Side-chain chemistry at the RdfA interface

Rod-determining factor RdfA, from Halobacteria, poses a problem of mixed chemistry. At this site, hydrophobic side chains lie among acidic loops and helices bearing both glutamate and arginine. A binder has to cover the nonpolar surface while leaving the charges access to water or to a polar partner.

Target sequence: MTETDSTDASNAPDRTKVGRLIGEYRLDGIGDELERRWTDDSGERDSLRTLADVFNERLLQQAMLDAGMDPIEGEVGNVYRLLTDEEVSRGVRTEIETRLDQEGIDVEDLRKDFVTYQAVRTFLKDVRGASYESNSGSSIERAQSSFARLVGRTTAVVEQKLTQLRSAGKLSIGTFRVRTAVTVYCEDCETQYDVSTLLEEGGCECEAERE

The starting design is a 67-residue minibinder that meets the site mainly through its first two helices.

Starting sequence: SNSRFFFSIAQILIPAYRYLKRRGRKASVNRDVLGNIRRAAKSMAERGIDREMAEELYRLLDEVLSE

Here is the predicted structure of the unmutated complex.
């Protein structure tokens, strides 16, 4: 063989239910679609439960196509609701399942293949390396959280070292507290800003004057 | 085959919808699906796709959903 059997993460056999089903149903590109929808930076992210429904509808769509059906816009979603919504009576559901079986779809196997939101989360985190937290807010908010963690660690380390020096008799200081702040000097307006304040306001005085 | 499948879904849902409605019970999903089928039937009739069946289905669903 001139090529290896290994593939990129989107094509690799994996242990997640979603990853296996993408291969089995030949749903090329849906992994990228799920990731985009979950991690959308615009703030209009789809929930994992919505994505599970999107994925299950694609399973149903592919099963219908494989059976020689030609579902039109909206038909797949209609059928999916009739198969899954708790409001639908058992009798109606059974009749719908019978009609799908008559078309050549193994509905029992299809229903076993439907995924929960937890299966989608596992796939996105473990196979795609995506994180909800990496997109759970504005870039400003993410920066604020990162800086708060850095400041907290820095404060703790300084307190520990000063305490060690005092205990060793190498530093003469009473009861103390360490206060840590990160300041940003804007060379244009010659002003210092606390980094937290700068991020909260979205800029310095130069920005406001420049209209 | 699309027209036949729509008709078969409607055949299943109409009696179930009427039963629930007459008893004052929740039938939102059945109603929504029947409404979607009615809209699709109207579109098919306008485009000449299975016009005779699509027009009949539209008329039937319009009557059912107007009850």
């Amino acid at each position: 063989m001139t090529e290896t059997d290994s593939t990129d993460a989107s094509n690799a056999p994996d242990r997640t239910k979603v990853g296996r089903l993408i291969g089995e149903y030949r749903l090329d590109g849906i992994g990228d679609e799920l990731e985009r929808r979950w991690t959308d930076d615009s703030g209009e992210r789809d929930s994992l439960r919505t994505l599970a429904d999107v994925f299950n509808e694609r399973l149903l769509q592919q099963a219908m196509l494989d059976a020689g059906m030609d579902p039109i816009e909206g038909e797949v979603g209609n059928v999916y609701r009739l198969l899954t919504d708790e409001e639908v009576s058992r009798g109606v559901r059974t009749e719908i399942e019978t009609r799908l079986d008559q078309e050549g779809i193994d509905v029992e196997d299809l229903r076993k293949d439907f995924v929960t939101y937890q299966a989608v989360r596992t796939f996105l985190k473990d196979v795609r390396g995506a994180s909800y937290e990496s997109n759970s807010g504005s870039s400003i908010e993410r920066a604020q959280s990162s800086f708060a963690r850095l400041v907290g660690r820095t404060t703790a380390v300084v307190e520990q070292k000063l305490t060690q020096l005092r205990s060793a008799g190498k530093l003469s200081i009473g009861t103390f507290r360490v206060r840590t702040a990160v300041t940003v000097y804007c060379e244009d307006c010659e002003t210092q800003y606390d980094v937290s304040t700068l991020l909260e306001e979205g800029g310095c005085e130069c920005e406001a004057e420049r209209e | 085959s699309n027209s036949r499948f729509f008709f078969s879904i409607a055949q299943i849902l109409i009696p179930a919808y009427r039963y629930l409605k007459r008893r004052g019970r929740k039938a939102s999903v059945n109603r929504d699906v029947l409404g979607n089928i009615r809209r699709a039937a109207k579109s098919m009739a306008e485009r000449g796709i299975d016009r005779e069946m699509a027009e009949e289905l539209y008329r039937l669903l319009d009557e059912v959903l107007s009850e």

All structures and outcomes here come from computer prediction, with nothing measured in a laboratory. Each variant is made from, and compared with, the working design, meaning the best so far.

1. The N2H/F6E variant is predicted to be a far weaker binder than the starting design. Originally, binder N2, in the opening loop, hydrogen-bonds to the target's D70 backbone, and F6, in helix 1, rests against target I72 and E75. The variant cannot be placed reliably. A glutamate beside E75 may be repelled, but the two mutations are not separated.

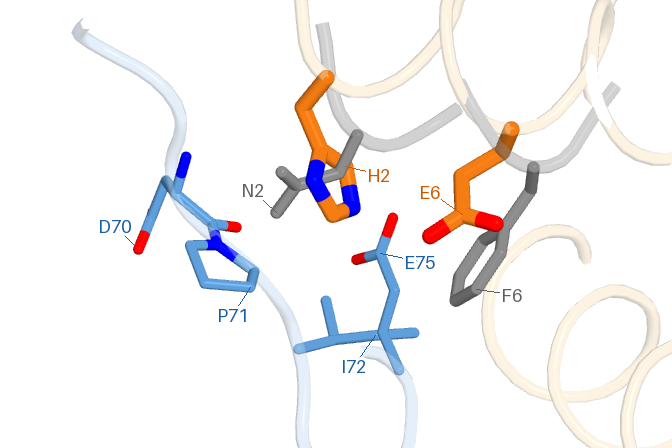
N2H/F6E near target D70, P71, I72 and E75, with old side chains gray, new ones orange and target residues blue. In every panel, a dashed line is a polar contact in that particular model; the description keeps to bonds found in a majority of the models.

2. When N2Y is introduced, the modelled complex is about as tight as before. The tyrosine gives up the hydrogen bond to target D70 and lies against P71, I72 and E75. Ring packing plausibly offsets the lost polar contact, and the working design keeps its asparagine.

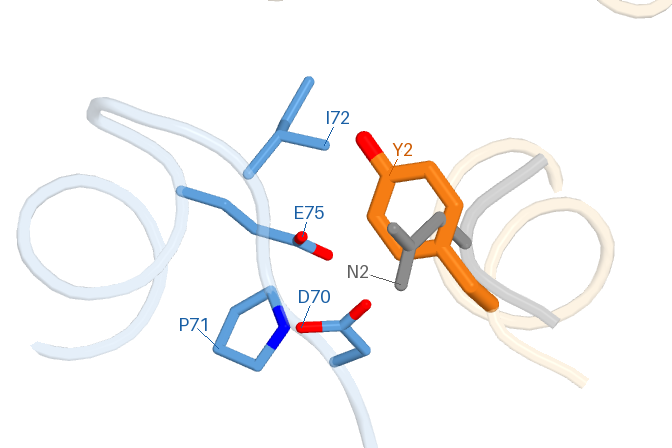
N2Y beside target D70, P71, I72 and E75.

3. Consider N2Y/L13F, which greatly worsens predicted binding. Binder L13, in helix 1, ordinarily meets target L82, but now no dependable arrangement emerges. Since N2Y alone is tolerated, suspicion falls on L13F, whose rigid ring may not fit where leucine does.

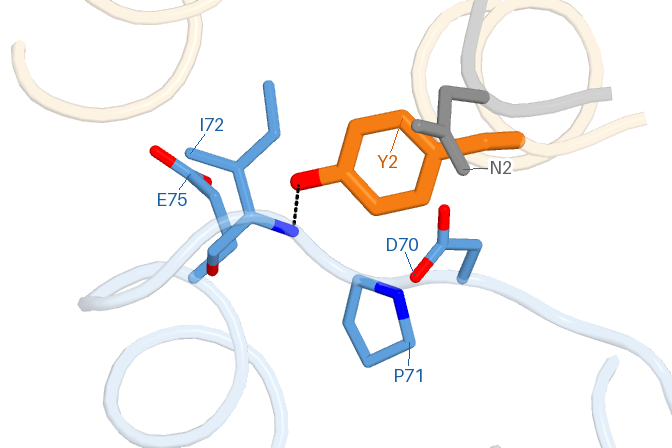
The N2Y mutation of this pair, with target D70, P71, I72 and E75.

4. The complex with the binder bearing F6A/D32I is predicted to be tighter, and this variant becomes the working design. Binder A6 still touches target I72 and replaces its packing against E75 with a backbone hydrogen bond. In helix 2, I32 lies against target R81 where aspartate made a salt bridge, illustrating that arginine offers a hydrocarbon stem as well as a charge. Binder F5 and I12 lose contact with target V79 and V92, respectively. Less crowding at position 6 or less negative charge at 32 could explain the gain.

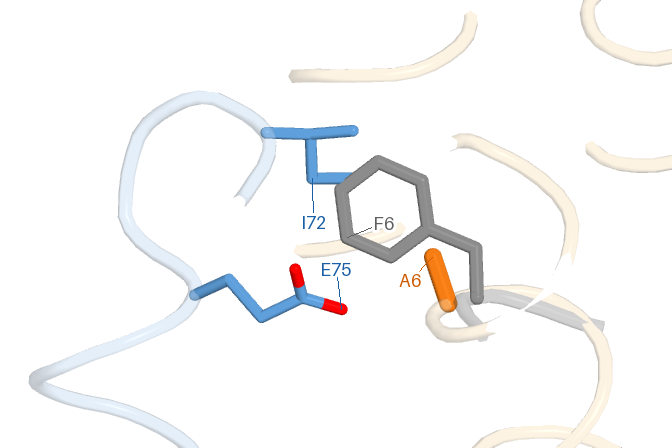
F6A with target I72 and E75.

5. The I9G/S28Y variant is expected to bind far more weakly than the working design. Binder I9, in helix 1, normally covers target I96, while S28, in helix 2, makes a backbone hydrogen bond with target E87. The new geometry is uncertain. Glycine removes packing surface and destabilizes helices, and tyrosine may crowd the target loop, so either could be responsible.

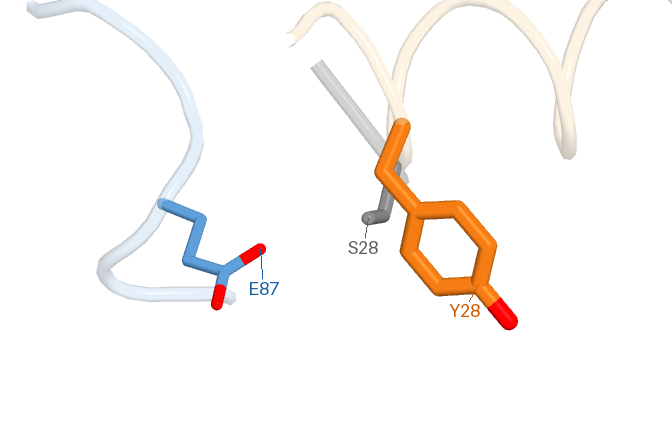
S28Y with target E87.

6. When L13F/S28K is introduced, the computed complex is much weaker. The original residues engage target L82 and E87, and their replacements have no reliable placement. Lysine might seem suited to an acidic loop, but its own effect is unresolved. The recurrence of L13F adds to the suspicion that this ring fits poorly.

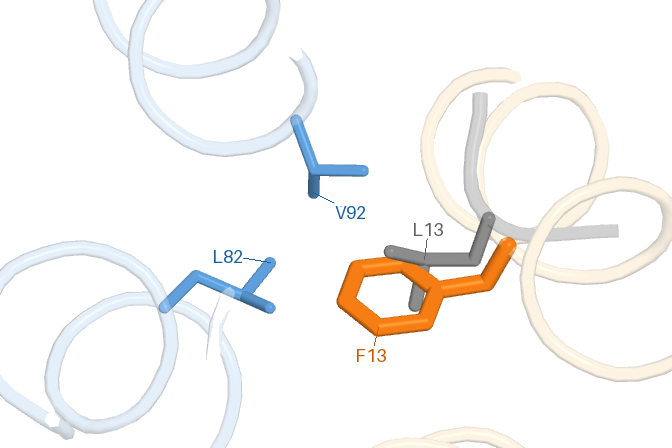
L13F with target L82 and V92.

7. Consider F5M, which worsens predicted binding. From helix 1, binder F5 spans target M69, E75, R99, L100 and E103. Methionine keeps M69, E75 and R99 but misses L100 and E103, suggesting a loss of packing with no polar bond to compensate. Binder I12 also shifts from target I96 to V92, and new packing of binder L13 against target V92 and binder N36 against target N78 does not rescue the variant.

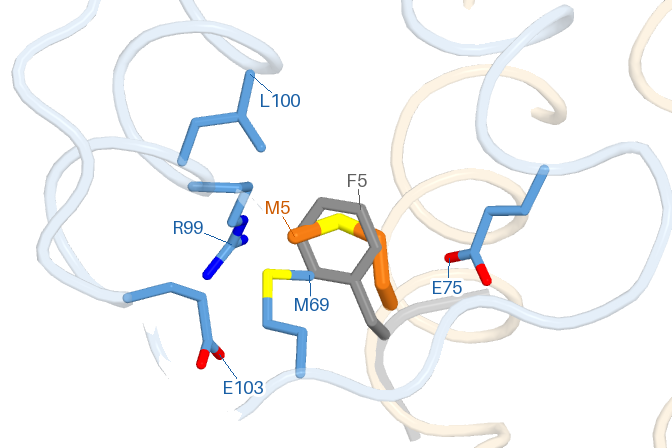
F5M with target M69, E75, R99, L100 and E103, the old binder overlaid on the new pose.

8. The complex with the binder bearing F5G is predicted to be far looser. Glycine makes no lasting contact with the target, and the binder sits differently. This single mutation suggests that the side chain at position 5 helps set the orientation of the whole binder.

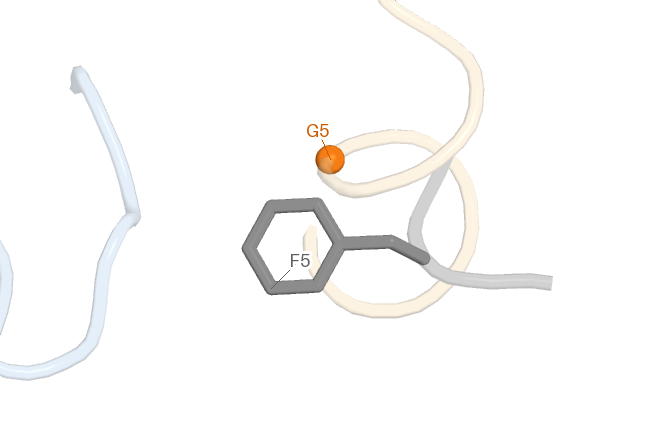
F5G, with the old binder overlaid on the new pose and no target residue near enough to draw.

9. The N2H/V33E variant is a much weaker binder in the prediction. Binder H2 keeps contact with target D70 and adds I72. In helix 2, E33 retains valine's contacts with target N78 and L82 and gains a salt bridge to R81. However, binder V29 loses target R81 and its backbone hydrogen bond with E87, and binder I12 loses target I96. Placing a carboxylate against leucine may cost more than the salt bridge repays, though N2H could also contribute.

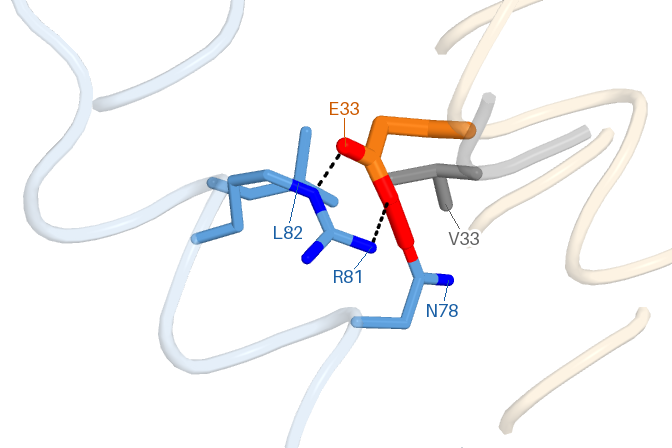
V33E with target N78, R81 and L82.

10. When F5R/V29H is introduced, the predicted complex is far weaker. Binder V29, in helix 2, normally nestles against target R81, D85, E87 and V88, so both mutations alter well-connected positions. No trustworthy binding mode results. Arginine may be repelled by target R99, or histidine may fit the loop poorly.

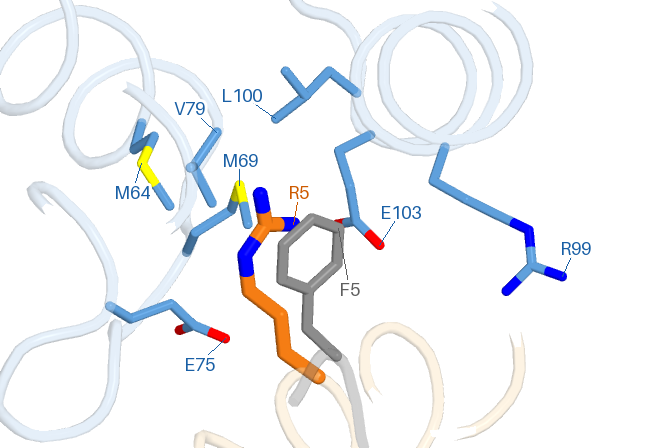
F5R overlaid on the earlier pose, with target M64, M69, E75, V79, R99, L100 and E103.

11. Consider F5Y/N36L, which sharply reduces expected binding. Tyrosine adds a hydroxyl to a closely packed ring, while leucine cannot make the hydrogen bond that binder N36, in helix 2, forms with target N78. Either could leave a polar group unsatisfied, but the modelled placement is too uncertain to say.

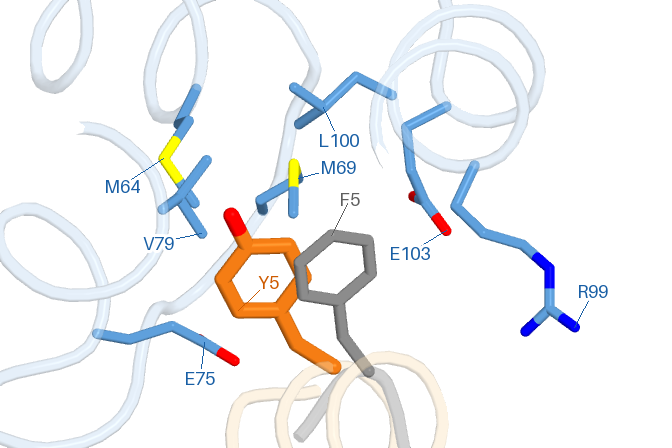
F5Y overlaid on the earlier pose, among target M64, M69, E75, V79, R99, L100 and E103.

12. The complex with the binder bearing I12F/V33T is computed to be much looser. Binder I12, in helix 1, ordinarily lies along target E95, I96 and R99, and V33 meets target N78 and L82. The variant has no well-defined position on the target. Phenylalanine may be too bulky, or threonine too polar beside L82.

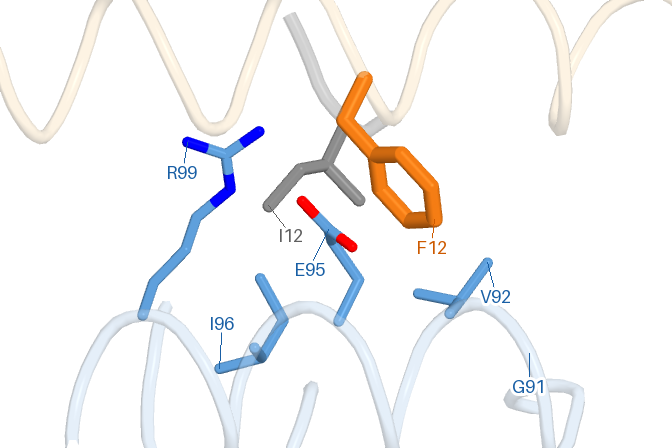
I12F with target G91, V92, E95, I96 and R99.

13. The G35E variant is predicted to be a stronger binder and becomes the working design. Neither residue at this helix 2 position contacts the target consistently. Elsewhere, binder I12 regains target V92 and binder V29 loses target R81. These contacts do not explain the gain, though replacing glycine may steady the helix.

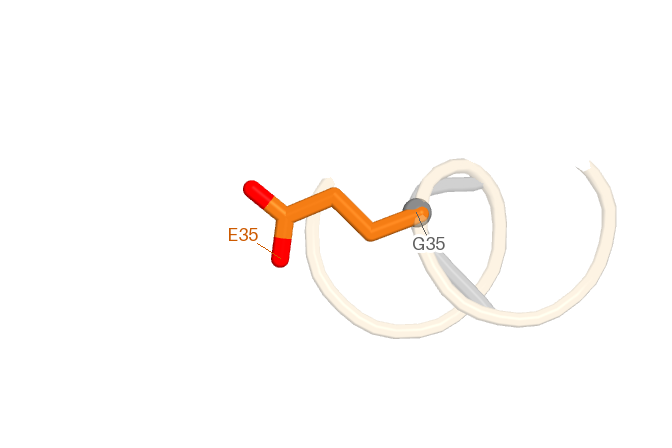
G35E, with no target residue near enough to draw.

14. When S3I/N30L is introduced, the modelled complex is tighter, and both mutations are carried forward. Before and after, binder position 3 in helix 1 only grazes target I72, as position 30 in helix 2 does target L82 and E87. Binder I12 again loses target V92. Extra nonpolar surface at the rim may help, but the contacts offer no clear cause and neither mutation is tested alone.

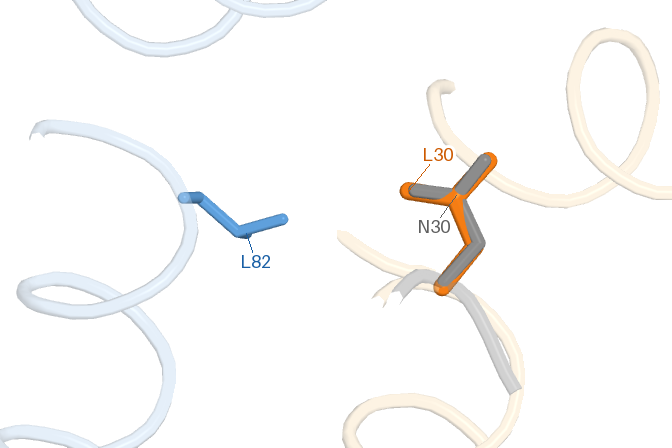
N30L with target L82.

15. Consider F5N, which leaves predicted binding about the same and is not kept. Asparagine retains packing against target M69 and E75, loses the ring's packing against R99, L100 and E103, and hydrogen-bonds to E75 and R99. Binder A6 loses its backbone hydrogen bond with target E75. The new polar bonds apparently substitute for aromatic packing, an option that methionine and glycine lack.

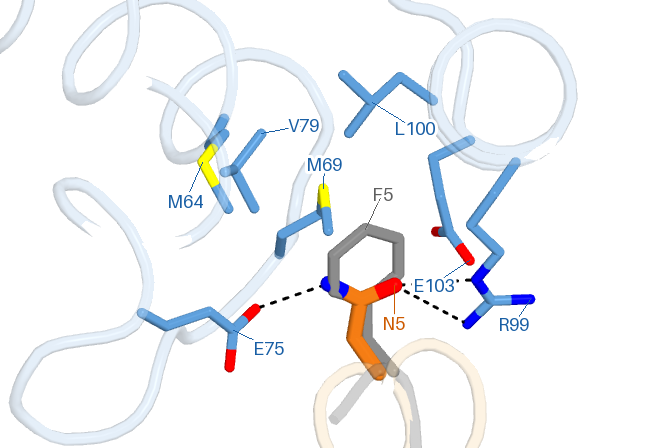
F5N with target M64, M69, E75, V79, R99, L100 and E103.

The best design overall is variant 14, which carries S3I/F6A/N30L/D32I/G35E. It is predicted to bind far better than the starting design, and its interface is modelled with confidence.

Final sequence: SNIRFAFSIAQILIPAYRYLKRRGRKASVLRIVLENIRRAAKSMAERGIDREMAEELYRLLDEVLSE

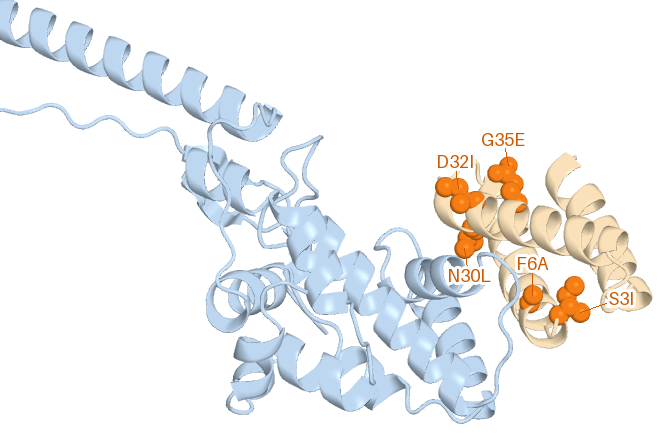
The final complex, with the target pale blue, the binder pale orange and side chains that differ from the start as orange spheres.

The predictions favor a largely hydrophobic binder face edged with hydrogen bonds. On helix 1, position 5 needs to engage the target around M69, E75 and R99, through either phenylalanine's broad packing or asparagine's hydrogen bonds. Aliphatic I9, I12 and L13 cover target I96, E95 and L82. On helix 2, compact V29 fits the target's D85 to V88 loop, V33 meets target N78 and L82, and A40 and M44 join helix 1's A6 against target I72. Backbone hydrogen bonds tie binder S1 and N2 to target D70, and binder S28 and V29 to target E87, while polar binder residues S8 and N36 bond to target R99 and N78, respectively.

Around this core, the predictions favor binder A6 together with I32, I3 together with L30, and glutamate over glycine at 35. They disfavor glycine or methionine at 5 and probably phenylalanine at 13. With less certainty, because the mutations come in pairs, they also argue against acidic residues at 6 and 33, glycine at 9, larger rings at 12, 28 and 29, and a nonpolar side chain at 36.